A nanobody against a bacterial HPt domain

A phenylalanine near the start of the target chain presents its ring to several binder side chains at once. It sits on a largely helical surface of an HPt domain-containing protein from Pseudomonadota, and the binder is a nanobody. All structures and binding outcomes here are computed estimates, and none has been measured.

Target sequence: MQEIFLEIAETIEQLCELTKRWTAHEDIPKSQQHECRTLGRELHKIGGESLMREAFYVARGRNPAASVIQCYWDNIGDWRW

Starting nanobody: EVQLVESGGGLVQPGGSLRLSCAASGGTLSSSLTGWFRQAPGKEREFVAAIISRSGFTAYADSVKGRFTISADNSKNTAYLQMNSLKPEDTAVYYCAKRDFGGSEDWGQGTLVTVSS

Computed backbone of the complex, before any changes:
Amino acid sequence: MQEIFLEIAETIEQLCELTKRWTAHEDIPKSQQHECRTLGRELHKIGGESLMREAFYVARGRNPAASVIQCYWDNIGDWRW
Amino acid sequence: EVQLVESGGGLVQPGGSLRLSCAASGGTLSSSLTGWFRQAPGKEREFVAAIISRSGFTAYADSVKGRFTISADNSKNTAYLQMNSLKPEDTAVYYCAKRDFGGSEDWGQGTLVTVSS
């Protein structure tokens, strides 16, 4: 019910929080890579590739370094096209 | 300050159709999660449909799938709920809600839909 509305918003917020301090010049810790991939799978389960793409755009819009999400979401559906 | 104003509610016979509108001001709908909820007398508010118009994402409650369609017109900053094949159990006050990611949650005042013979 209202749960899915909140689940979508909270999962995207978690992705943004995870990636907000990422930088273009540092490797991402493996624990954060794993968390990123977990969030990608959750987004795919909730709303497929369309929701994954929206979450990616929100995170990248807040921090351009979040573009590396693409590397961690490989083989989770066909999210990018 | 974001304001949401619903319209389009009314009385309709079973099997009929209505289109609800949710006009936003003070913020844009295109980059947020926008949804429709409803509350029948004596029941808790329940989710009906959601959209993120930038990505084309939509979601629906099982009870309305195939009958209701959510859409948005970004040039008018307005979301719509097209309701077809209406049933008496669809009778409720329908609310529009907007949630920014990491931001505020805003609600409209509601519009009454009555489905009755």
């Amino acid at each position: 019910m209202q749960e899915i509305f909140l689940e979508i918003a909270e999962t995207i917020e978690q992705l943004c929080e995870l990636t907000k301090r990422w930088t273009a010049h540092e490797d991402i810790p493996k624990s954060q890579q794993h968390e990123c991939r977990t969030l990608g799978r959750e987004l795919h389960k909730i709303g497929g590739e369309s929701l994954m793409r929206e979450a990616f755009y929100v995170a990248r819009g807040r921090n351009p370094a979040a573009s590396v999400i693409q590397c961690y979401w490989d083989n989770i559906g066909d999210w990018r096209w | 300050e974001v304001q949401l104003v619903e319209s389009g509610g009314g009385l309709v016979q079973p099997g009929g159709s209505l289109r609800l509108s949710c006009a936003a001001s003070g913020g844009t709908l295109s980059s947020s999660l926008t949804g429709w909820f409803r509350q029948a007398p004596g029941k808790e508010r329940e989710f009906v449909a959601a959209i993120i118009s930038r990505s084309g994402f939509t979601a629906y409650a099982d009870s309305v799938k195939g009958r209701f369609t959510i859409s948005a017109d970004n040039s008018k900053n307005t979301a719509y709920l097209q309701m077809n094949s209406l049933k008496p159990e669809d009778t409720a006050v329908y609310y529009c809600a907007k949630r920014d990611f990491g931001g505020s949650e805003d609600w409209g005042q509601g519009t009454l839909v009555t489905v009755s013979s």

Residues are numbered sequentially along each chain, without an antibody numbering scheme. Each step makes replacements in the nanobody and is compared with the current lead, the best design up to that point.

Step 1. Problem: Binder S55, in CDR2, hydrogen-bonds through backbone to target S50 and rests against target E54. Identify the impact of S55T on binding strength. Solution: Predicted binding strength increases, and T55 is carried forward. It hydrogen-bonds to the backbone of target S50 and packs against target S50, R53, E54 and Y57. Threonine probably helps by keeping a hydroxyl while adding a methyl group to lay against the helix.

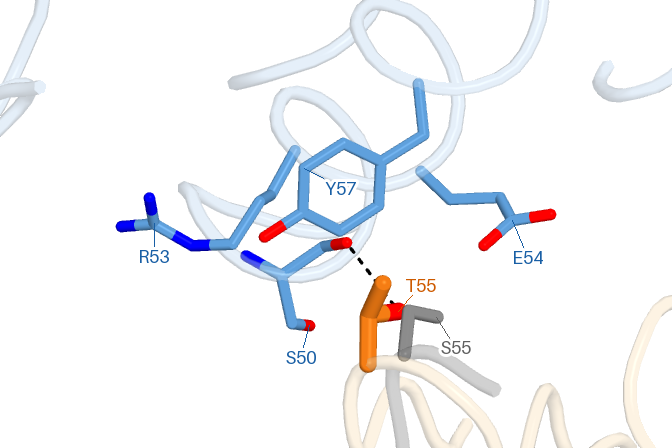
S55T beside target S50, R53, E54 and Y57, with the old side chain gray, the new one orange and target residues blue. Throughout, dashed lines are the polar contacts of just the one model drawn; only those that persist from model to model count as bonds in the text.

Step 2. Problem: Binder A97, in CDR3, only grazes target F5. Does the A97I variant lose or gain affinity? Solution: Neither, by prediction, so alanine stays. Isoleucine does reach the target's F5 ring, but that ring already has several partners, and more contact here may add little.

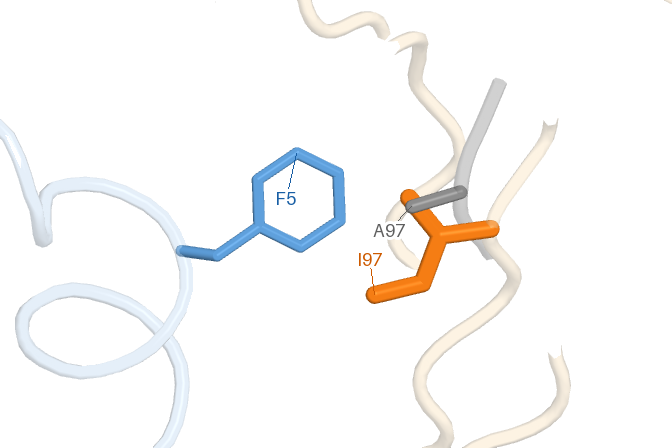
A97I next to target F5.

Step 3. Problem: In CDR1, binder L33 lies against target F5 and I8, while binder T34 hardly meets F5. How is binding affected by L33T/T34L? Solution: Very negatively in the prediction, and the pair is dropped. The variant cannot be placed reliably on the target. A short, polar threonine may cover these hydrophobic residues poorly, though T34L could share the blame.

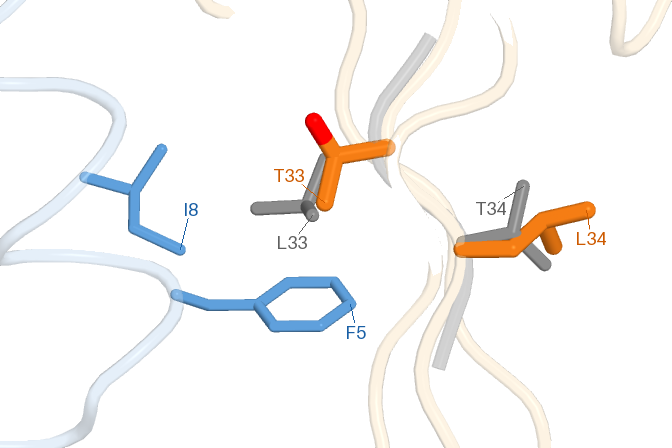
L33T/T34L near target F5 and I8, with the variant laid onto the earlier pose.

Step 4. Problem: Binder L33 contacts target F5 and I8, binder G56 in CDR2 skims target S50, and binder R99 in CDR3 leans on target F5 and A9. What does L33I/G56T/R99F do to binding strength? Solution: Computed strength falls sharply, and the current lead stands. No dependable pose emerges. Branching at position 33, lost glycine flexibility and a removed charge are all possible causes, and this step cannot separate them.

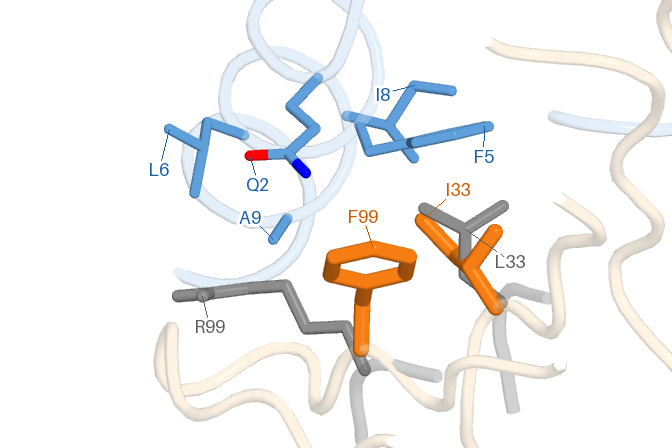
R99F and L33I among target Q2, F5, L6, I8 and A9.

Step 5. Problem: Binder G35, in CDR1, makes only glancing contact with target F5. Is affinity lost or gained with G35I? Solution: Much of the predicted affinity is lost, so glycine remains. The model finds no convincing arrangement of the complex. The absence of a side chain here plausibly leaves room for the target's ring, room that isoleucine would take away.

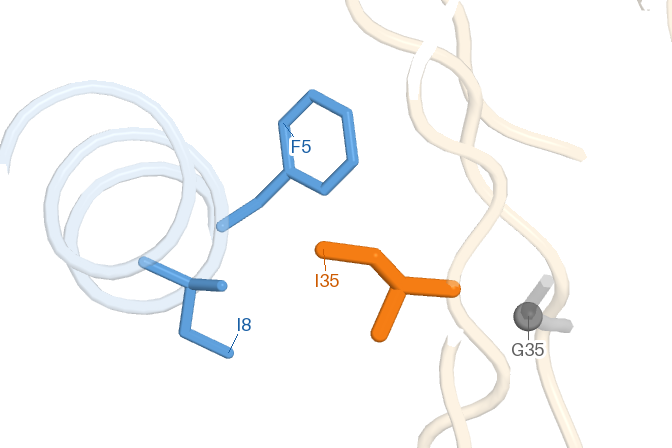
G35I near target F5 and I8.

Step 6. Problem: Binder T55 hydrogen-bonds to target S50 and packs along its helix. Binder F57, in CDR2, covers target I8, G47, S50 and L51, and binder R99 meets target F5 and A9. How does binding respond to T55G/F57L/R99F? Solution: Very badly, as modelled, and none is kept. The pose becomes uncertain. Glycine gives up the hydroxyl and methyl of threonine, which may matter, but either other replacement could contribute.

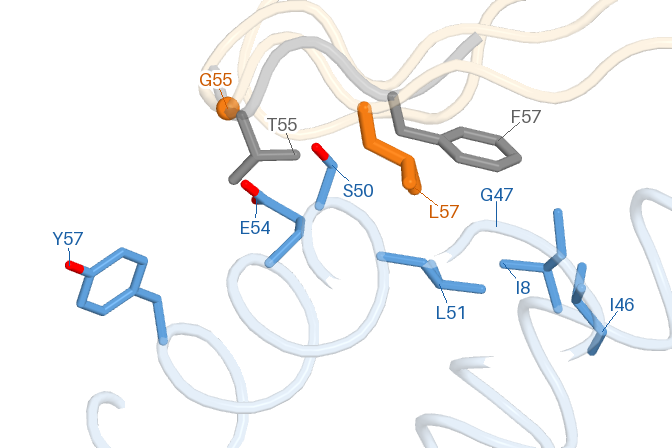
F57L and T55G beside target I8, G47, S50, L51, E54 and Y57.

Step 7. Problem: Binder A59, in CDR2, just brushes target I4. Identify the effect of A59W on binding strength. Solution: Expected strength decreases greatly, and alanine is retained. No trustworthy pose is found. A light contact need not mean there is a cavity to fill, and tryptophan is probably too bulky here.

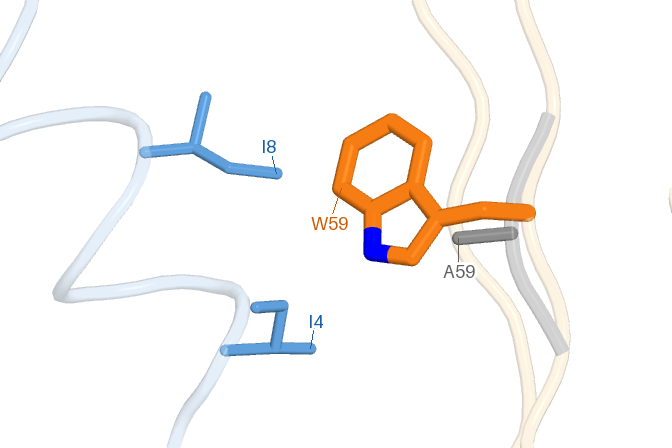
A59W near target I4 and I8.

Step 8. Problem: Binder L29, in CDR1, has no lasting target contact. In CDR3, binder R99 rests on target F5 and A9, and binder E105 scarcely reaches F5. Can you tell me whether L29F/R99Y/E105I loses or gains affinity? Solution: It gains a great deal of predicted affinity and becomes the current lead. Binder Y99 keeps both contacts and hydrogen-bonds to target E13, binder I105 packs against target F5, and binder F29 stays out of the interface. Replacing two charged side chains with a ring and a hydrocarbon likely suits this nonpolar patch, although no single replacement can be credited.

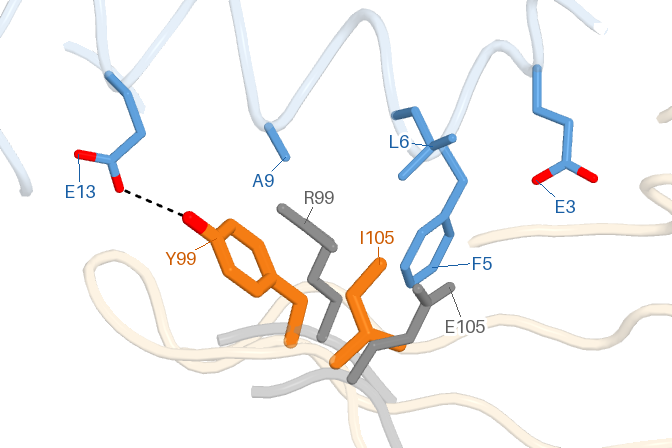
R99Y and E105I facing target E3, F5, L6, A9 and E13.

Step 9. Problem: Binder R54, in CDR2, forms a salt bridge with target E54 and lies against target Y57. How is binding affected by R54H? Solution: Very negatively, according to the computation, so arginine stays. Histidine still touches target Y57 and hydrogen-bonds to target E54, but the salt bridge is gone. A shorter, mostly neutral side chain seems a poor substitute opposite this carboxylate.

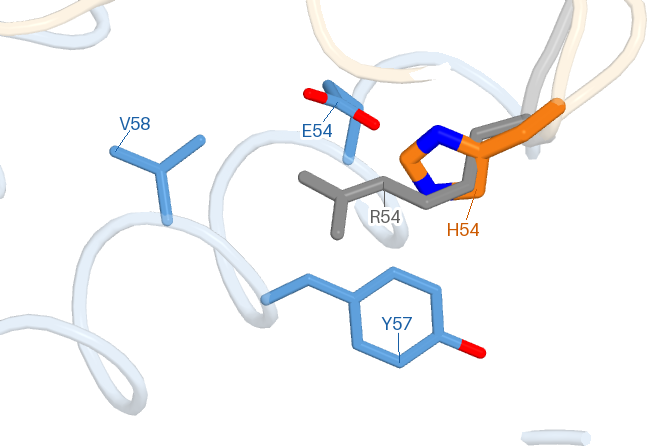
R54H beside target E54, Y57 and V58.

Step 10. Problem: Binder T34 is barely in contact with target F5, while binder F57 spreads over target I8, G47, S50 and L51. What is the impact of T34I/F57P on binding strength? Solution: Modelled strength increases, and both are carried forward. Binder I34 still only grazes target F5, and binder P57 touches just target S50. Binder I52 gains target S50 and L51, and binder R54 now packs against target E54. Meanwhile binder L33 loses target I8, and binder T55 loses its hold on target S50. Removing the ring may let CDR2 settle differently, but I34 could also contribute.

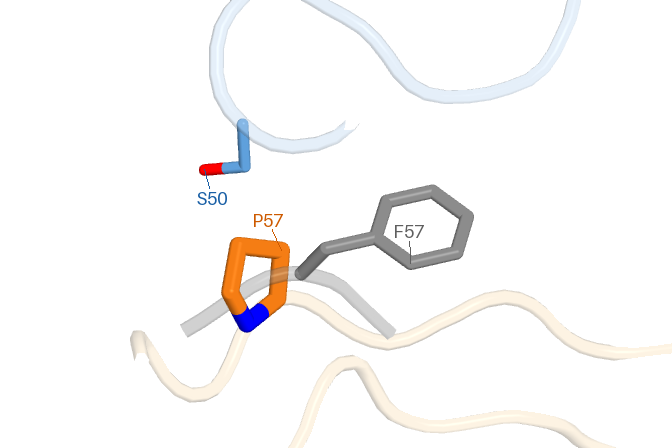
F57P beside target S50, with the old binder laid onto the new pose.

Step 11. Problem: Binder P57 rests on target S50. Does P57S lose or gain affinity relative to the current lead? Solution: It gains predicted affinity, and serine is adopted. Binder S57 itself hardly touches target S50, but binder T55 packs against that residue again. A small residue free of proline's backbone constraint may let its neighbour sit better.

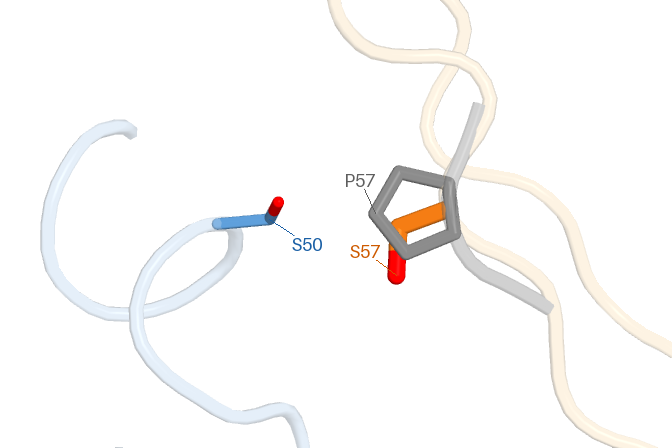
P57S next to target S50.

Step 12. Problem: Binder I34 and S57 only skim target F5 and S50, respectively, while binder Y99 now lies across target F5, I8, A9 and I12. What happens to binding with I34T/S57F/Y99F? Solution: It suffers heavily in the prediction, and all three are discarded. Binder F99 meets only target F5 and A9. Binder F57 recovers its old contacts, and binder L33 and T55 regain some too, but binder I52 loses target S50 and L51. The returning ring may displace I52, though the missing tyrosine hydroxyl and I34T remain possible causes.

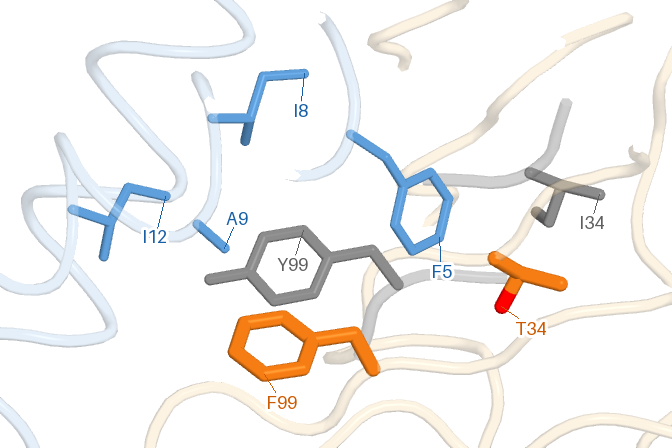
Y99F and I34T near target F5, I8, A9 and I12.

Step 13. Problem: Binder Y99 spans target F5, I8, A9 and I12. Identify the impact of Y99W on binding strength. Solution: Predicted strength drops steeply, so tyrosine is kept. The variant has no reliable pose. Being aromatic is apparently not enough, and the broader indole may not fit against this helix.

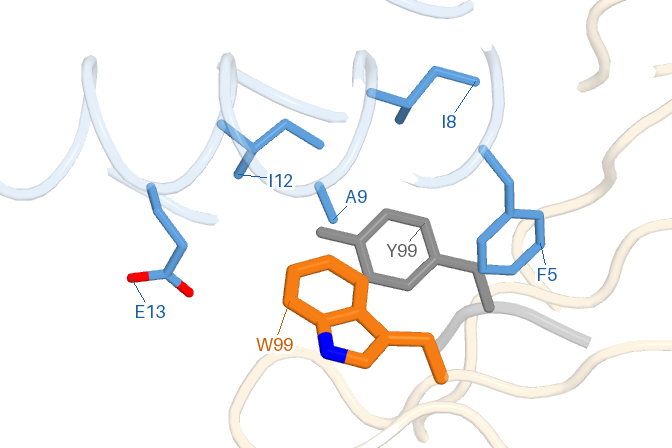
Y99W facing target F5, I8, A9, I12 and E13.

Step 14. Problem: Binder I52, in CDR2, contacts target S50, L51 and E54, and binder I105 contacts target F5 and L6. Would I52L/I105V lose or gain affinity? Solution: It is expected to lose a lot, and both isoleucines stay. Binder L52 retains only target S50, binder V105 retains only target F5, and binder T55 loses its hydrogen bond and packing with target S50. Shape and reach seem to matter even among similar side chains, though the two effects are not separated.

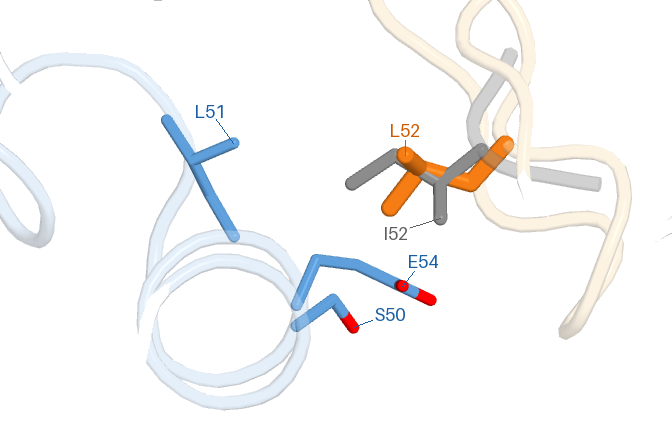
I52L beside target S50, L51 and E54.

Step 15. Problem: Binder F101, in CDR3, nestles against target I12, L51 and E54. How is binding affected by F101V? Solution: Very negatively in the model, so phenylalanine remains. No credible pose results. The ring bridges two helical stretches of the target, and valine is probably too short to do so.

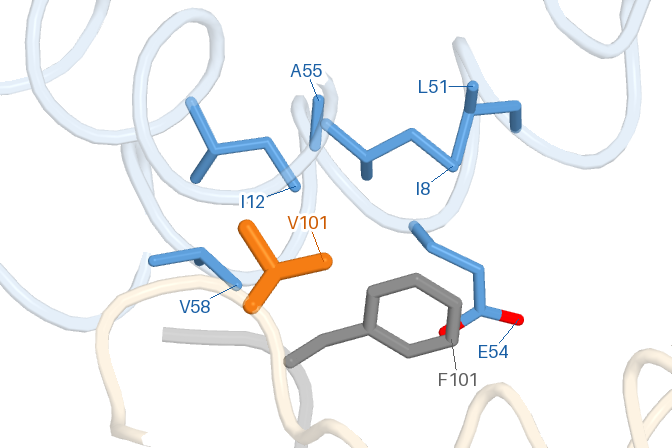
F101V among target I8, I12, L51, E54, A55 and V58, with the variant laid onto the earlier pose.

Step 16. Problem: Binder T55 hydrogen-bonds to target S50 and packs against it, while binder S57 barely reaches it. What does T55S/S57F do to binding strength? Solution: Computed strength decreases greatly, and the pair is rejected. Binder S55 hydrogen-bonds to the backbone of target S50 and touches target E54. Binder F57 again covers target I8, G47, S50 and L51, and binder L33, F101 and G102 add contacts. Yet binder I52 loses target S50 and L51, and binder R54 loses its packing on target E54, as in step 12. The seating of CDR2 may matter more than the added contacts, although neither replacement is isolated here.

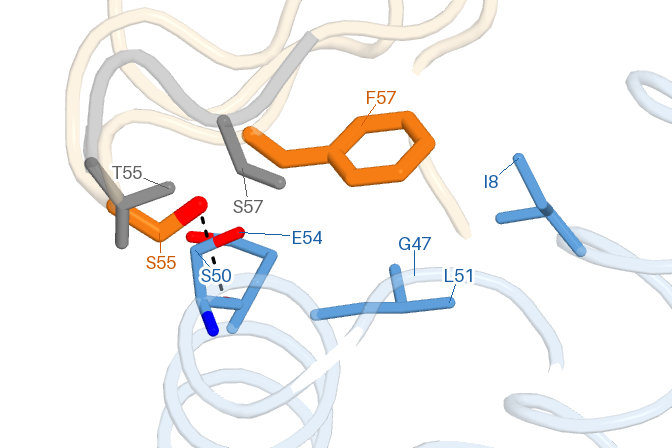
S57F and T55S near target I8, G47, S50, L51 and E54, with the old binder laid onto the new pose.

The best design overall comes from step 11 and carries L29F/T34I/S55T/F57S/R99Y/E105I. It is predicted to bind far better than the starting nanobody, with a confidently modelled interface.

Final nanobody: EVQLVESGGGLVQPGGSLRLSCAASGGTFSSSLIGWFRQAPGKEREFVAAIISRTGSTAYADSVKGRFTISADNSKNTAYLQMNSLKPEDTAVYYCAKYDFGGSIDWGQGTLVTVSS

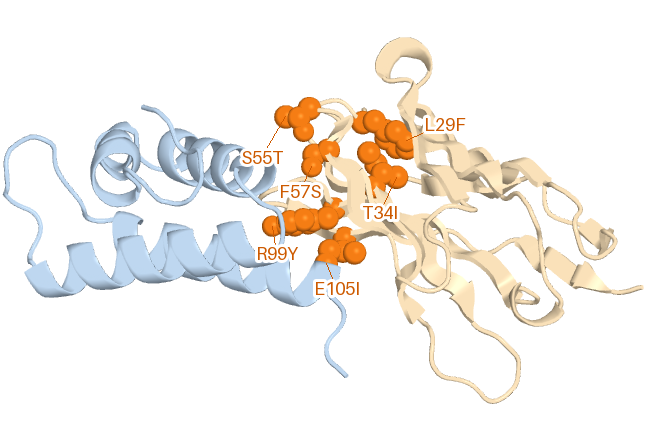
The whole final complex, with the target pale blue, the binder pale orange and side chains that differ from the start as orange spheres.

What does this target want from a binder? The predictions favor hydrophobic cover around target F5, supplied by binder L33, framework F37, A97, Y99 and I105, with framework F47 on nearby target I4. They favor tyrosine at binder position 99, lying along the first helix, and phenylalanine at 101, reaching from target I12 to L51, while the backbone of binder G102 hydrogen-bonds to target R62. In CDR2 they favor isoleucine at 52, a positively charged arginine at 54 opposite target E54, threonine at 55 to hydrogen-bond with target S50, and a small serine at 57.

The predictions argue against bulk at binder positions 35 and 59, tryptophan at 99, a short side chain at 101 and histidine in place of the salt-bridging arginine. More tentatively, since these changes came in combination, they discourage replacing binder L33, swapping the isoleucines at 52 and 105 for similar residues, or restoring phenylalanine at 57, however many contacts its ring makes.